# Editing a minibinder against a bacterial 4Fe-4S domain-containing protein

The target, a bacterial 4Fe-4S domain-containing protein: MLLHDCKITKVGRSLCNPEWIAVRAELSDDIGEVLPYLNAVVKNAVYTPEVQNLNFKIEAGAISLMPREIIVGQVTCEEDGVKVLDYVKRLINDTWEKRAGITPVHERKGEIKAKDILDFLPRTNCRDCGLPTCFAFAVALVKGQKRLQDCSALSKPESAQDKEALARLLQTGTTEEVAK

The starting binder: SEEKRELLKDLIFLFFIMSPDGDDSALDAIAELASDGEPEEMRDAFRAIFPDNPRAQELAEQL

Here is the predicted structure of the unmutated complex.
């Protein structure tokens, strides 16, 4: 068992969404070594290795991990925050126990930038998607706020290869698979 | 540095308190800046996330 205990050190209520709180917990153990393994198994995780930070979201809340700290946001009460902390503790310890069967990922995965997406967009700035530029659409795609079908120009037959390449890029999170 | 890591913890917590929409893409930008930036650059990045929010400006200055 890598992580033995979490101790809540601070609770704060969201100023913009009063239904939400954030919870700060100090860890009894340094979990830094497990972070590359968590990065490999948690598909939506974003890992910043230089500061040993791993961020991801589950249905119950948003989670930020550091070697001696867990911060949980977007939960409605402290009891739900504790449930998320217990889930994360189990995830950390299960991943640590099974690590021999996991290929760790020591770098940020899925580093898609809006400019990478823009290279495959028609760049007409036609506004059919409701956004003022194709760059704004690319940003919205990265954030999951728009879908490829929201761009009418991409649905044209001459754009079919670009649309397919973008779909693979957004699904895999790497530029290597879509490079020609 | 340990100073940047402590600041990062504080900014992440403040981000969750200040963010209205559950969009946490900017959280990763703060962490990424902590890799290469000085503490004041990290504070500036946080303040830029909430440009029309004087409470965010005030809280970031206290760190």
């Amino acid at each position: 068992m890598l992580l033995h205990d979490c101790k809540i050190t601070k609770v704060g209520r969201s100023l913009c969404n009063p239904e939400w709180i954030a919870v700060r917990a100090e860890l009894s153990d340094d979990i830094g070594e497990v972070l590359p393994y968590l990065n490999a198994v948690v598909k939506n995780a974003v890992y910043t290795p230089e500061v040993q930070n791993l961020n991801f979201k589950i249905e119950a809340g948003a989670i930020s991990l550091m070697p001696r700290e867990i911060i949980v946001g977007q939960v409605t009460c402290e009891e739900d925050g504790v449930k998320v902390l217990d889930y994360v503790k189990r995830l950390i310890n299960d991943t640590w126990e099974k690590r021999a069967g996991i290929t760790p990922v020591h770098e940020r995965k899925g580093e898609i930038k809006a400019k990478d997406i823009l290279d495959f967009l028609p760049r007409t700035n036609c506004r059919d998607c409701g956004l003022p530029t194709c760059f704004a659409f690319a940003v919205a795609l990265v954030k999951g706020q728009k879908r490829l079908q929201d761009c009418s120009a991409l649905s044209k037959p001459e754009s079919a290869q670009d649309k397919e390449a973008l779909a693979r890029l957004l699904q895999t999170g790497t530029t290597e698979e879509v490079a020609k | 540095s340990e100073e940047k890591r402590e600041l990062l913890k504080d900014l992440i917590f403040l981000f969750f308190i200040m963010s209205p929409d559950g969009d946490d893409s900017a959280l990763d930008a703060i962490a990424e800046l902590a890799s290469d930036g000085e503490p004041e650059e990290m504070r500036d990045a946080f303040r830029a996330i909430f440009p029309d929010n004087p409470r965010a400006q005030e809280l970031a200055e206290q760190l």

All structures and binding effects here are predictions from computer-built interfaces, not measurements.

1. R5K, D10E, P20A and A31Q were expected to hurt binding badly, and the variant could not be placed reliably. In the starting binder, Asp10 formed a salt bridge with target Arg24, Pro20 rested on target Cys16, and Ala31 met target Thr48. Alanine may have loosened the loop at 20, or glutamine crowded position 31, but neither was tested alone.

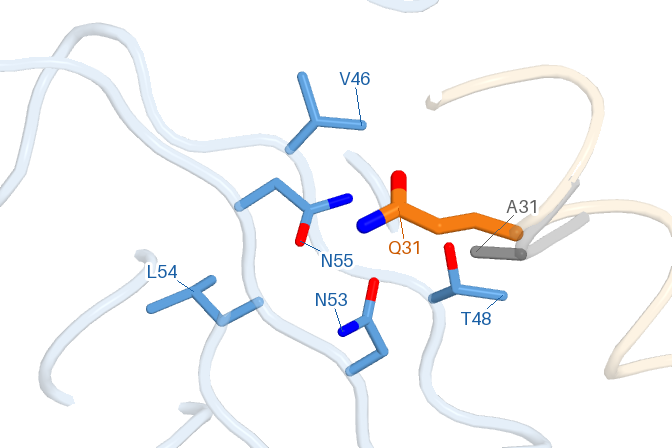
A31Q on the earlier pose near target Thr48 and Asn53, with the old side chain gray, the new one orange and target residues blue. The close-ups each come from a single predicted structure, whose polar contacts are dashed; the discussion ignores those that don't recur across predictions.

2. G22P, S25R and D36N together were expected to hurt heavily, leaving no trustworthy pose. Binder Gly22, in the loop after the first helix, had made a backbone hydrogen bond to target Lys57, while the other edited residues had little or no contact. Proline forbids many backbone shapes open to glycine, so it may have distorted that loop.

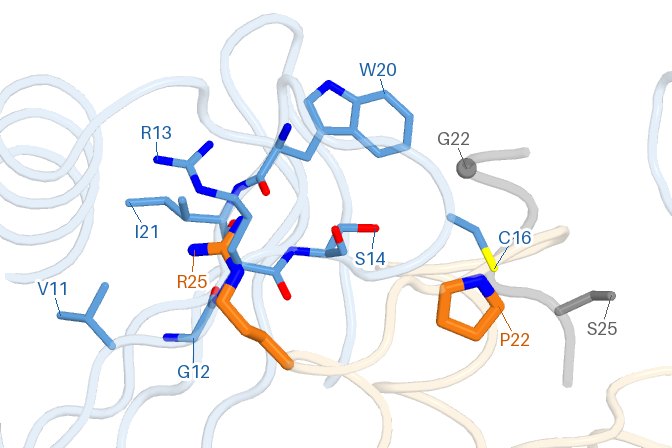
G22P and S25R on the earlier pose, with target Arg13, Cys16 and Trp20.

3. With L8N, F13L, I17M and L27T, the expected harm was large, and the binder's position became uncertain. Its Phe13 had covered target Lys10, Ala22, Arg24 and Ile71, and its Leu8 had touched target Val51 and Asn53. A smaller residue at 13 and a polar one at 8 plausibly weakened that packing.

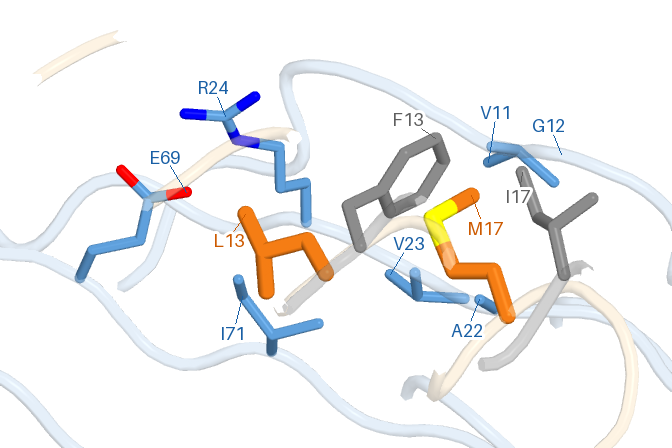
I17M and F13L on the earlier pose, near target Gly12, Ala22 and Ile71.

4. I12Q, F13V and I17Y were also expected to hurt greatly, with no dependable pose. All lay in the binder's first helix, where Ile12 had met target Met66 and Ile71, and Ile17 had lain along target Gly12, Arg13 and Leu15. Valine probably could not fill the space of binder Phe13, and tyrosine may have been too bulky at 17.

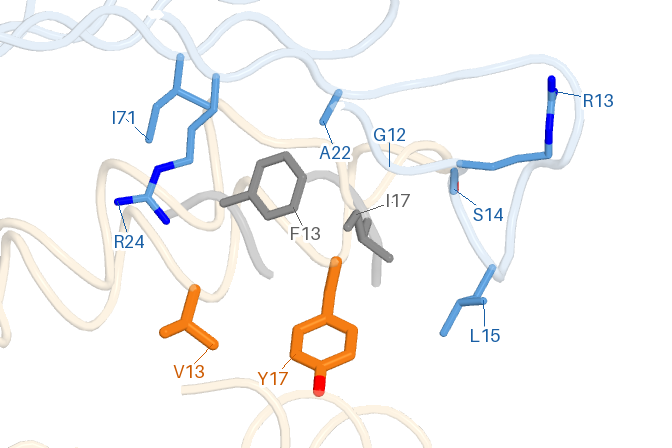
I17Y and F13V on the earlier pose, near target Arg13, Leu15 and Arg24.

5. The combination of L8F, F16D, M18D and P20K was expected to hurt severely and found no convincing placement. Binder Phe16 had sat against target Ala62, Ile71 and Gly73, and binder Met18 against target Leu15. Aspartates would put charge against these nonpolar surfaces, a likely cost because burying a carboxylate strips away its water.

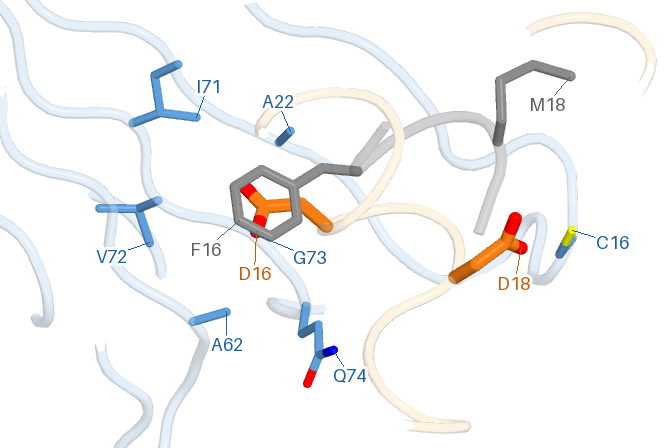
F16D and M18D, with target Ala62, Ile71 and Gly73.

6. F13A, I17V, E32K and S35T were expected to do major harm, and the pose was unresolved. Alanine removed the binder's Phe13 ring altogether. In the second helix, binder Glu32 had formed a salt bridge with target Arg108, so lysine would presumably turn attraction into repulsion.

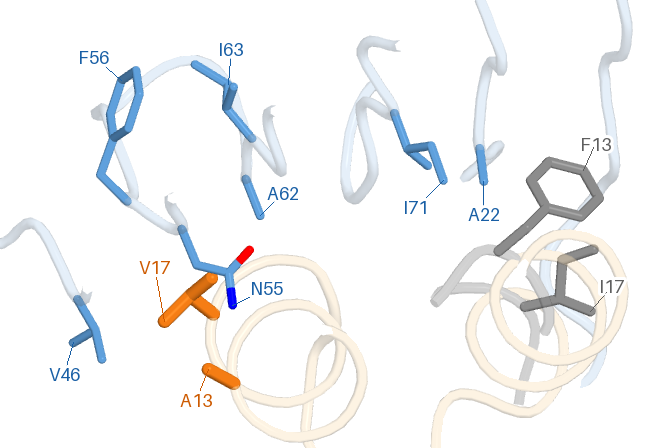
I17V and F13A on the earlier pose, with target Ala22, Ala62 and Ile71.

7. P20F, D23Y and A31R were expected to hurt a great deal, again without a reliable pose. The binder's Pro20 had touched target Cys16, its Asp23 had paired with target Lys143, and its Ala31 had faced target Thr48. Every replacement was much larger, suggesting crowding.

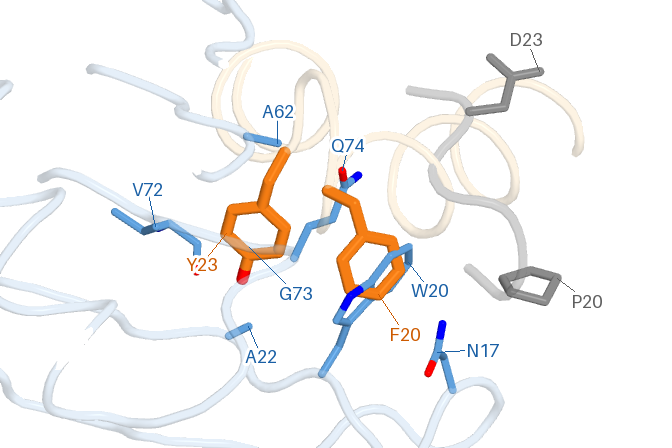
P20F and D23Y on the earlier pose, with target Trp20, Gly73 and Gln74.

8. D23L, D24Y and L27T were expected to hurt, though with some doubt. Binder residue 23 traded its salt bridge with target Lys143 for packing against target Asn55, Phe56 and Lys57. Binder Tyr24 reached target Val142 and Lys143, hydrogen bonding to the Val142 backbone, while residue 27 moved from target Asn55 to Val46. Binder Lys9 also lost its salt bridge with target Glu69, so the new packing perhaps failed to repay the lost charge pairs.

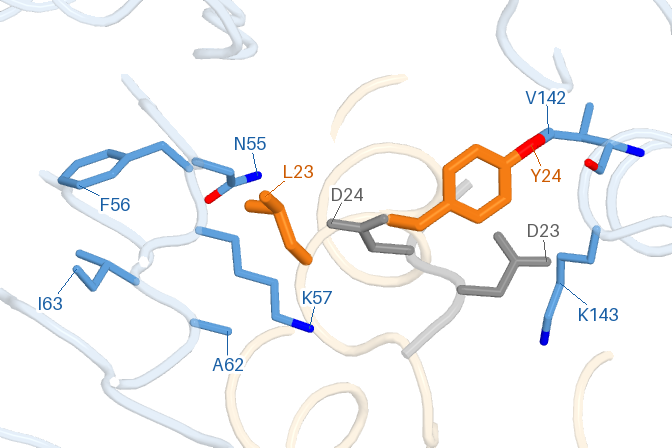
D24Y and D23L, with the old binder laid onto the new pose near target Phe56, Val142 and Lys143.

9. I17P, E32D and S35V were expected to hurt sharply, and the binder shifted. Its Asp32 still paired with target Arg108, and its Val35 still met target Glu50. Binder Pro17, however, only grazed target Trp20 and Gln74, losing Ile17's backbone hydrogen bonds to target Ser14 and Leu15. Proline may have disturbed the helix end, since neighboring Met18 and Pro20 also lost their target contacts.

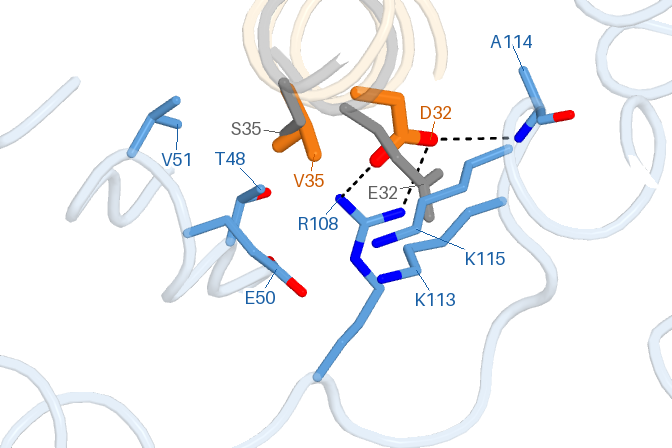
E32D and S35V, with the old binder laid onto the new pose near target Glu50 and Arg108.

10. For L8K, P20Q and D23S, the expectation was that they would hurt badly, and no credible pose emerged. Lysine put a charge where binder Leu8 had met target Val51. The loop edits removed the proline beside target Cys16 and the acid that paired with target Lys143. Any of these could have contributed.

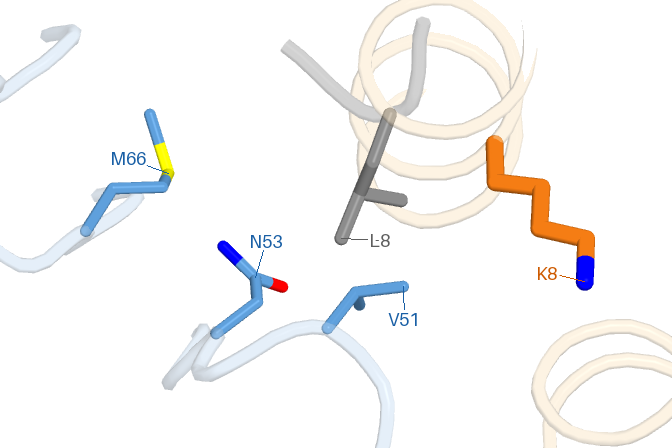
L8K near target Val51, Asn53 and Met66.

11. R5E, K9E, I12V and L27Y were expected to hurt substantially, leaving the binder without a settled position. Its Lys9 had lain against target Met66 and formed a salt bridge with target Glu69, which a glutamate would likely repel. Tyrosine also added bulk where binder Leu27 had met target Asn55.

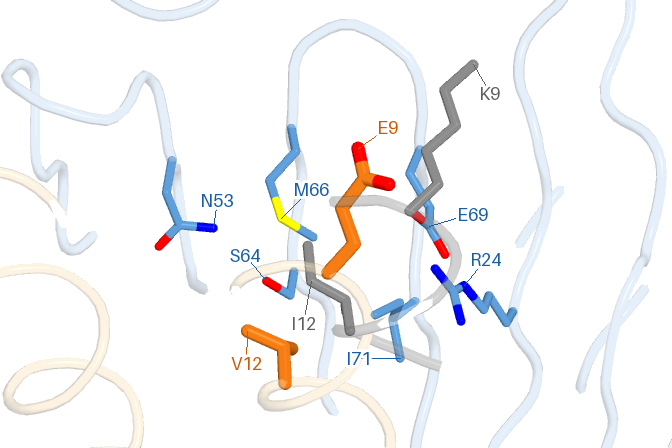
K9E and I12V near target Met66, Glu69 and Ile71.

12. I17L, L33A and S35A were expected to help, and the variant became the running best. Binder Leu17 kept the backbone hydrogen bonds to target Ser14 and Leu15 and the packing against Gly12 and Arg13, with its remaining packing moving from Leu15 to Ser14. Binder Ala35 still met target Glu50, and residue 33 had no lasting contact before or after. These small differences did not explain the gain, though leucine and alanine favor helices more than isoleucine and serine do.

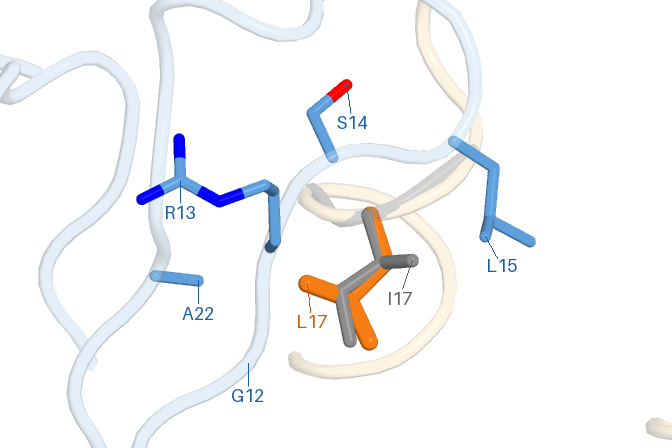
I17L beside target Gly12, Arg13, Ser14 and Leu15.

13. Added to that running best, F16Y, L17A, L27R and D28E were expected to hurt heavily, and the pose became unreliable. Tyrosine brought a hydroxyl to binder position 16, by nonpolar target Ala62 and Ile71, while alanine removed most of binder Leu17's side chain. Both may have spoiled the first helix's fit, although the edits at 27 and 28, beside target Asn55, could also have mattered.

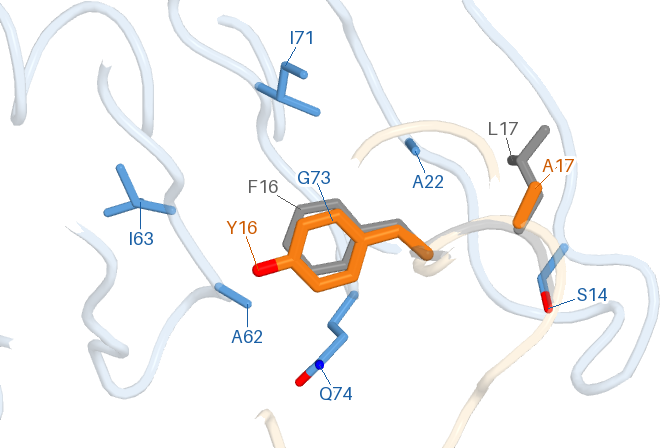
F16Y and L17A on the earlier pose, near target Ser14, Ala62 and Ile71.

14. D24M, D28G, A29L and A45V were expected to help, and were carried forward. Binder Asp24 had only brushed the target, whereas Met24 settled against target Asn55, Phe56 and Lys57. Binder Leu29 newly reached target Val139, and binder Val45 met target Phe135 and Val139. The binder's Phe16 added target Ser64 and Val72, and its Asp21 gained a backbone hydrogen bond to target Lys57. The broader packing apparently outweighed what Gly28 gave up: contact with target Val46 and a hydrogen bond to target Asn55.

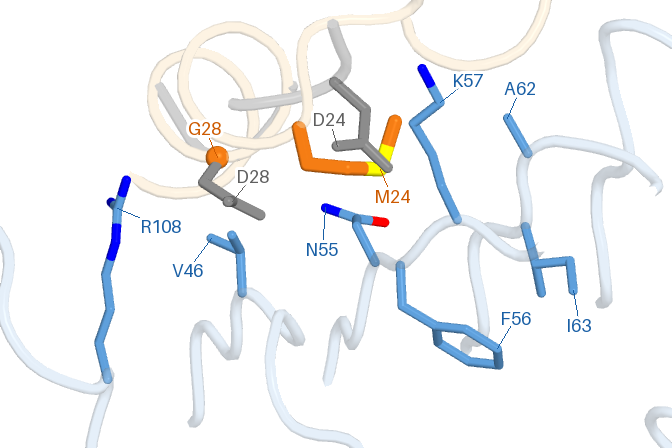
D24M and D28G, with the old binder laid onto the new pose near target Asn55, Phe56 and Lys57.

15. I12T, E41D and P51K were expected to help, giving a new running best. Binder Thr12, branched like isoleucine but smaller and more polar, kept the contacts with target Met66 and Ile71. Binder Asp41 and Lys51 had no lasting target contact. Binder Leu8 picked up target Asn53 and Met66, while binder Ser25 and Glu32 lost hydrogen bonds to target Glu111 and Ala114, respectively. The contacts offered no clear reason for the gain.

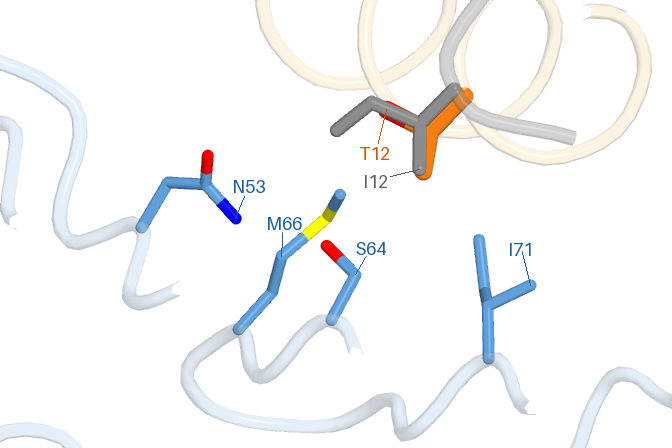
I12T near target Met66 and Ile71.

16. P20V, A31Q, A35F and I49E were expected to hurt the running best severely, and the variant could not be positioned with confidence. Binder Ala31 and Ala35 had lain against target Thr48 and Glu50, where bigger side chains may not have fitted. The loop also lost the proline that touched target Cys16.

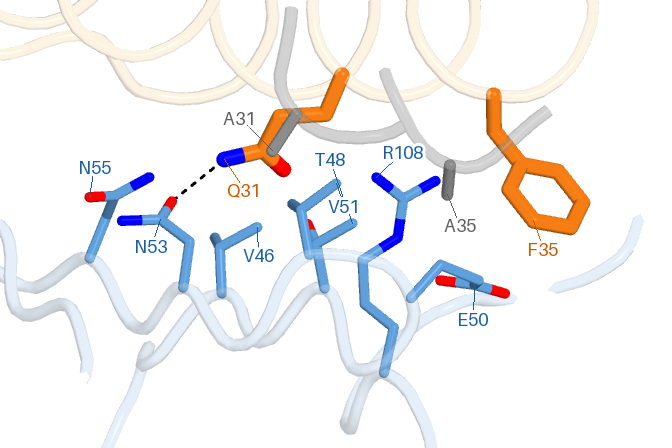
A31Q and A35F near target Thr48, Glu50 and Val51.

The overall best was variant 15, carrying I17L, L33A, S35A, D24M, D28G, A29L, A45V, I12T, E41D and P51K. It had a confidently modelled interface and was expected to bind far better than the start.

Its sequence: SEEKRELLKDLTFLFFLMSPDGDMSALGLIAEAAADGEPEDMRDVFRAIFKDNPRAQELAEQL

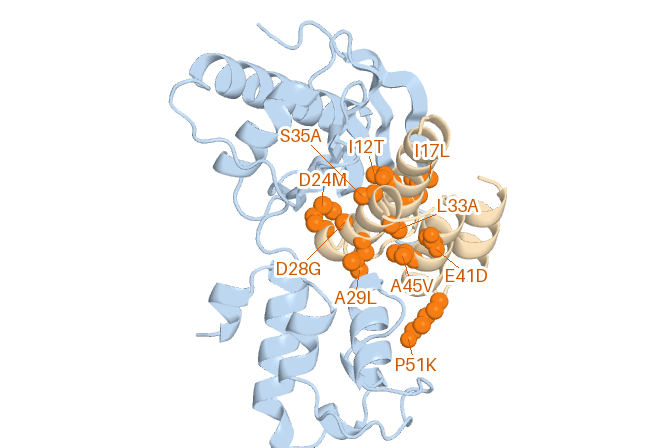
The final complex, with the target pale blue, the binder pale orange and side chains that differ from the start as orange spheres.

Because edits always came in groups, preferences at single positions remain inferences. The predictions favor a largely nonpolar first helix laid across the target's strands, with binder Phe13 and Phe16 around target Ile71, binder Leu8 by target Val51 and Met66, and binder Met18 by target Leu15. Binder position 17 suited leucine, with backbone hydrogen bonds to target Ser14 and Leu15, and position 12 accepted threonine.

In the binder's loop and second helix, the predictions favor keeping Pro20 and Gly22, placing methionine at 24 against target Asn55 to Lys57, and retaining Leu27 beside target Asn55. Small alanines at binder positions 31 and 35 suited target Thr48 and Glu50. Complementary charges completed the interface, with binder Lys9, Asp10 and Glu32 pairing with target Glu69, Arg24 and Arg108, respectively.

The changes to avoid, each seen only in variants predicted to bind worse, are shrinking Phe13, adding polarity at 8 or 16, replacing Pro20, putting proline at 17 or 22, adding bulk at 31 or an aromatic ring at 35, and reversing the charge at 9 or 32.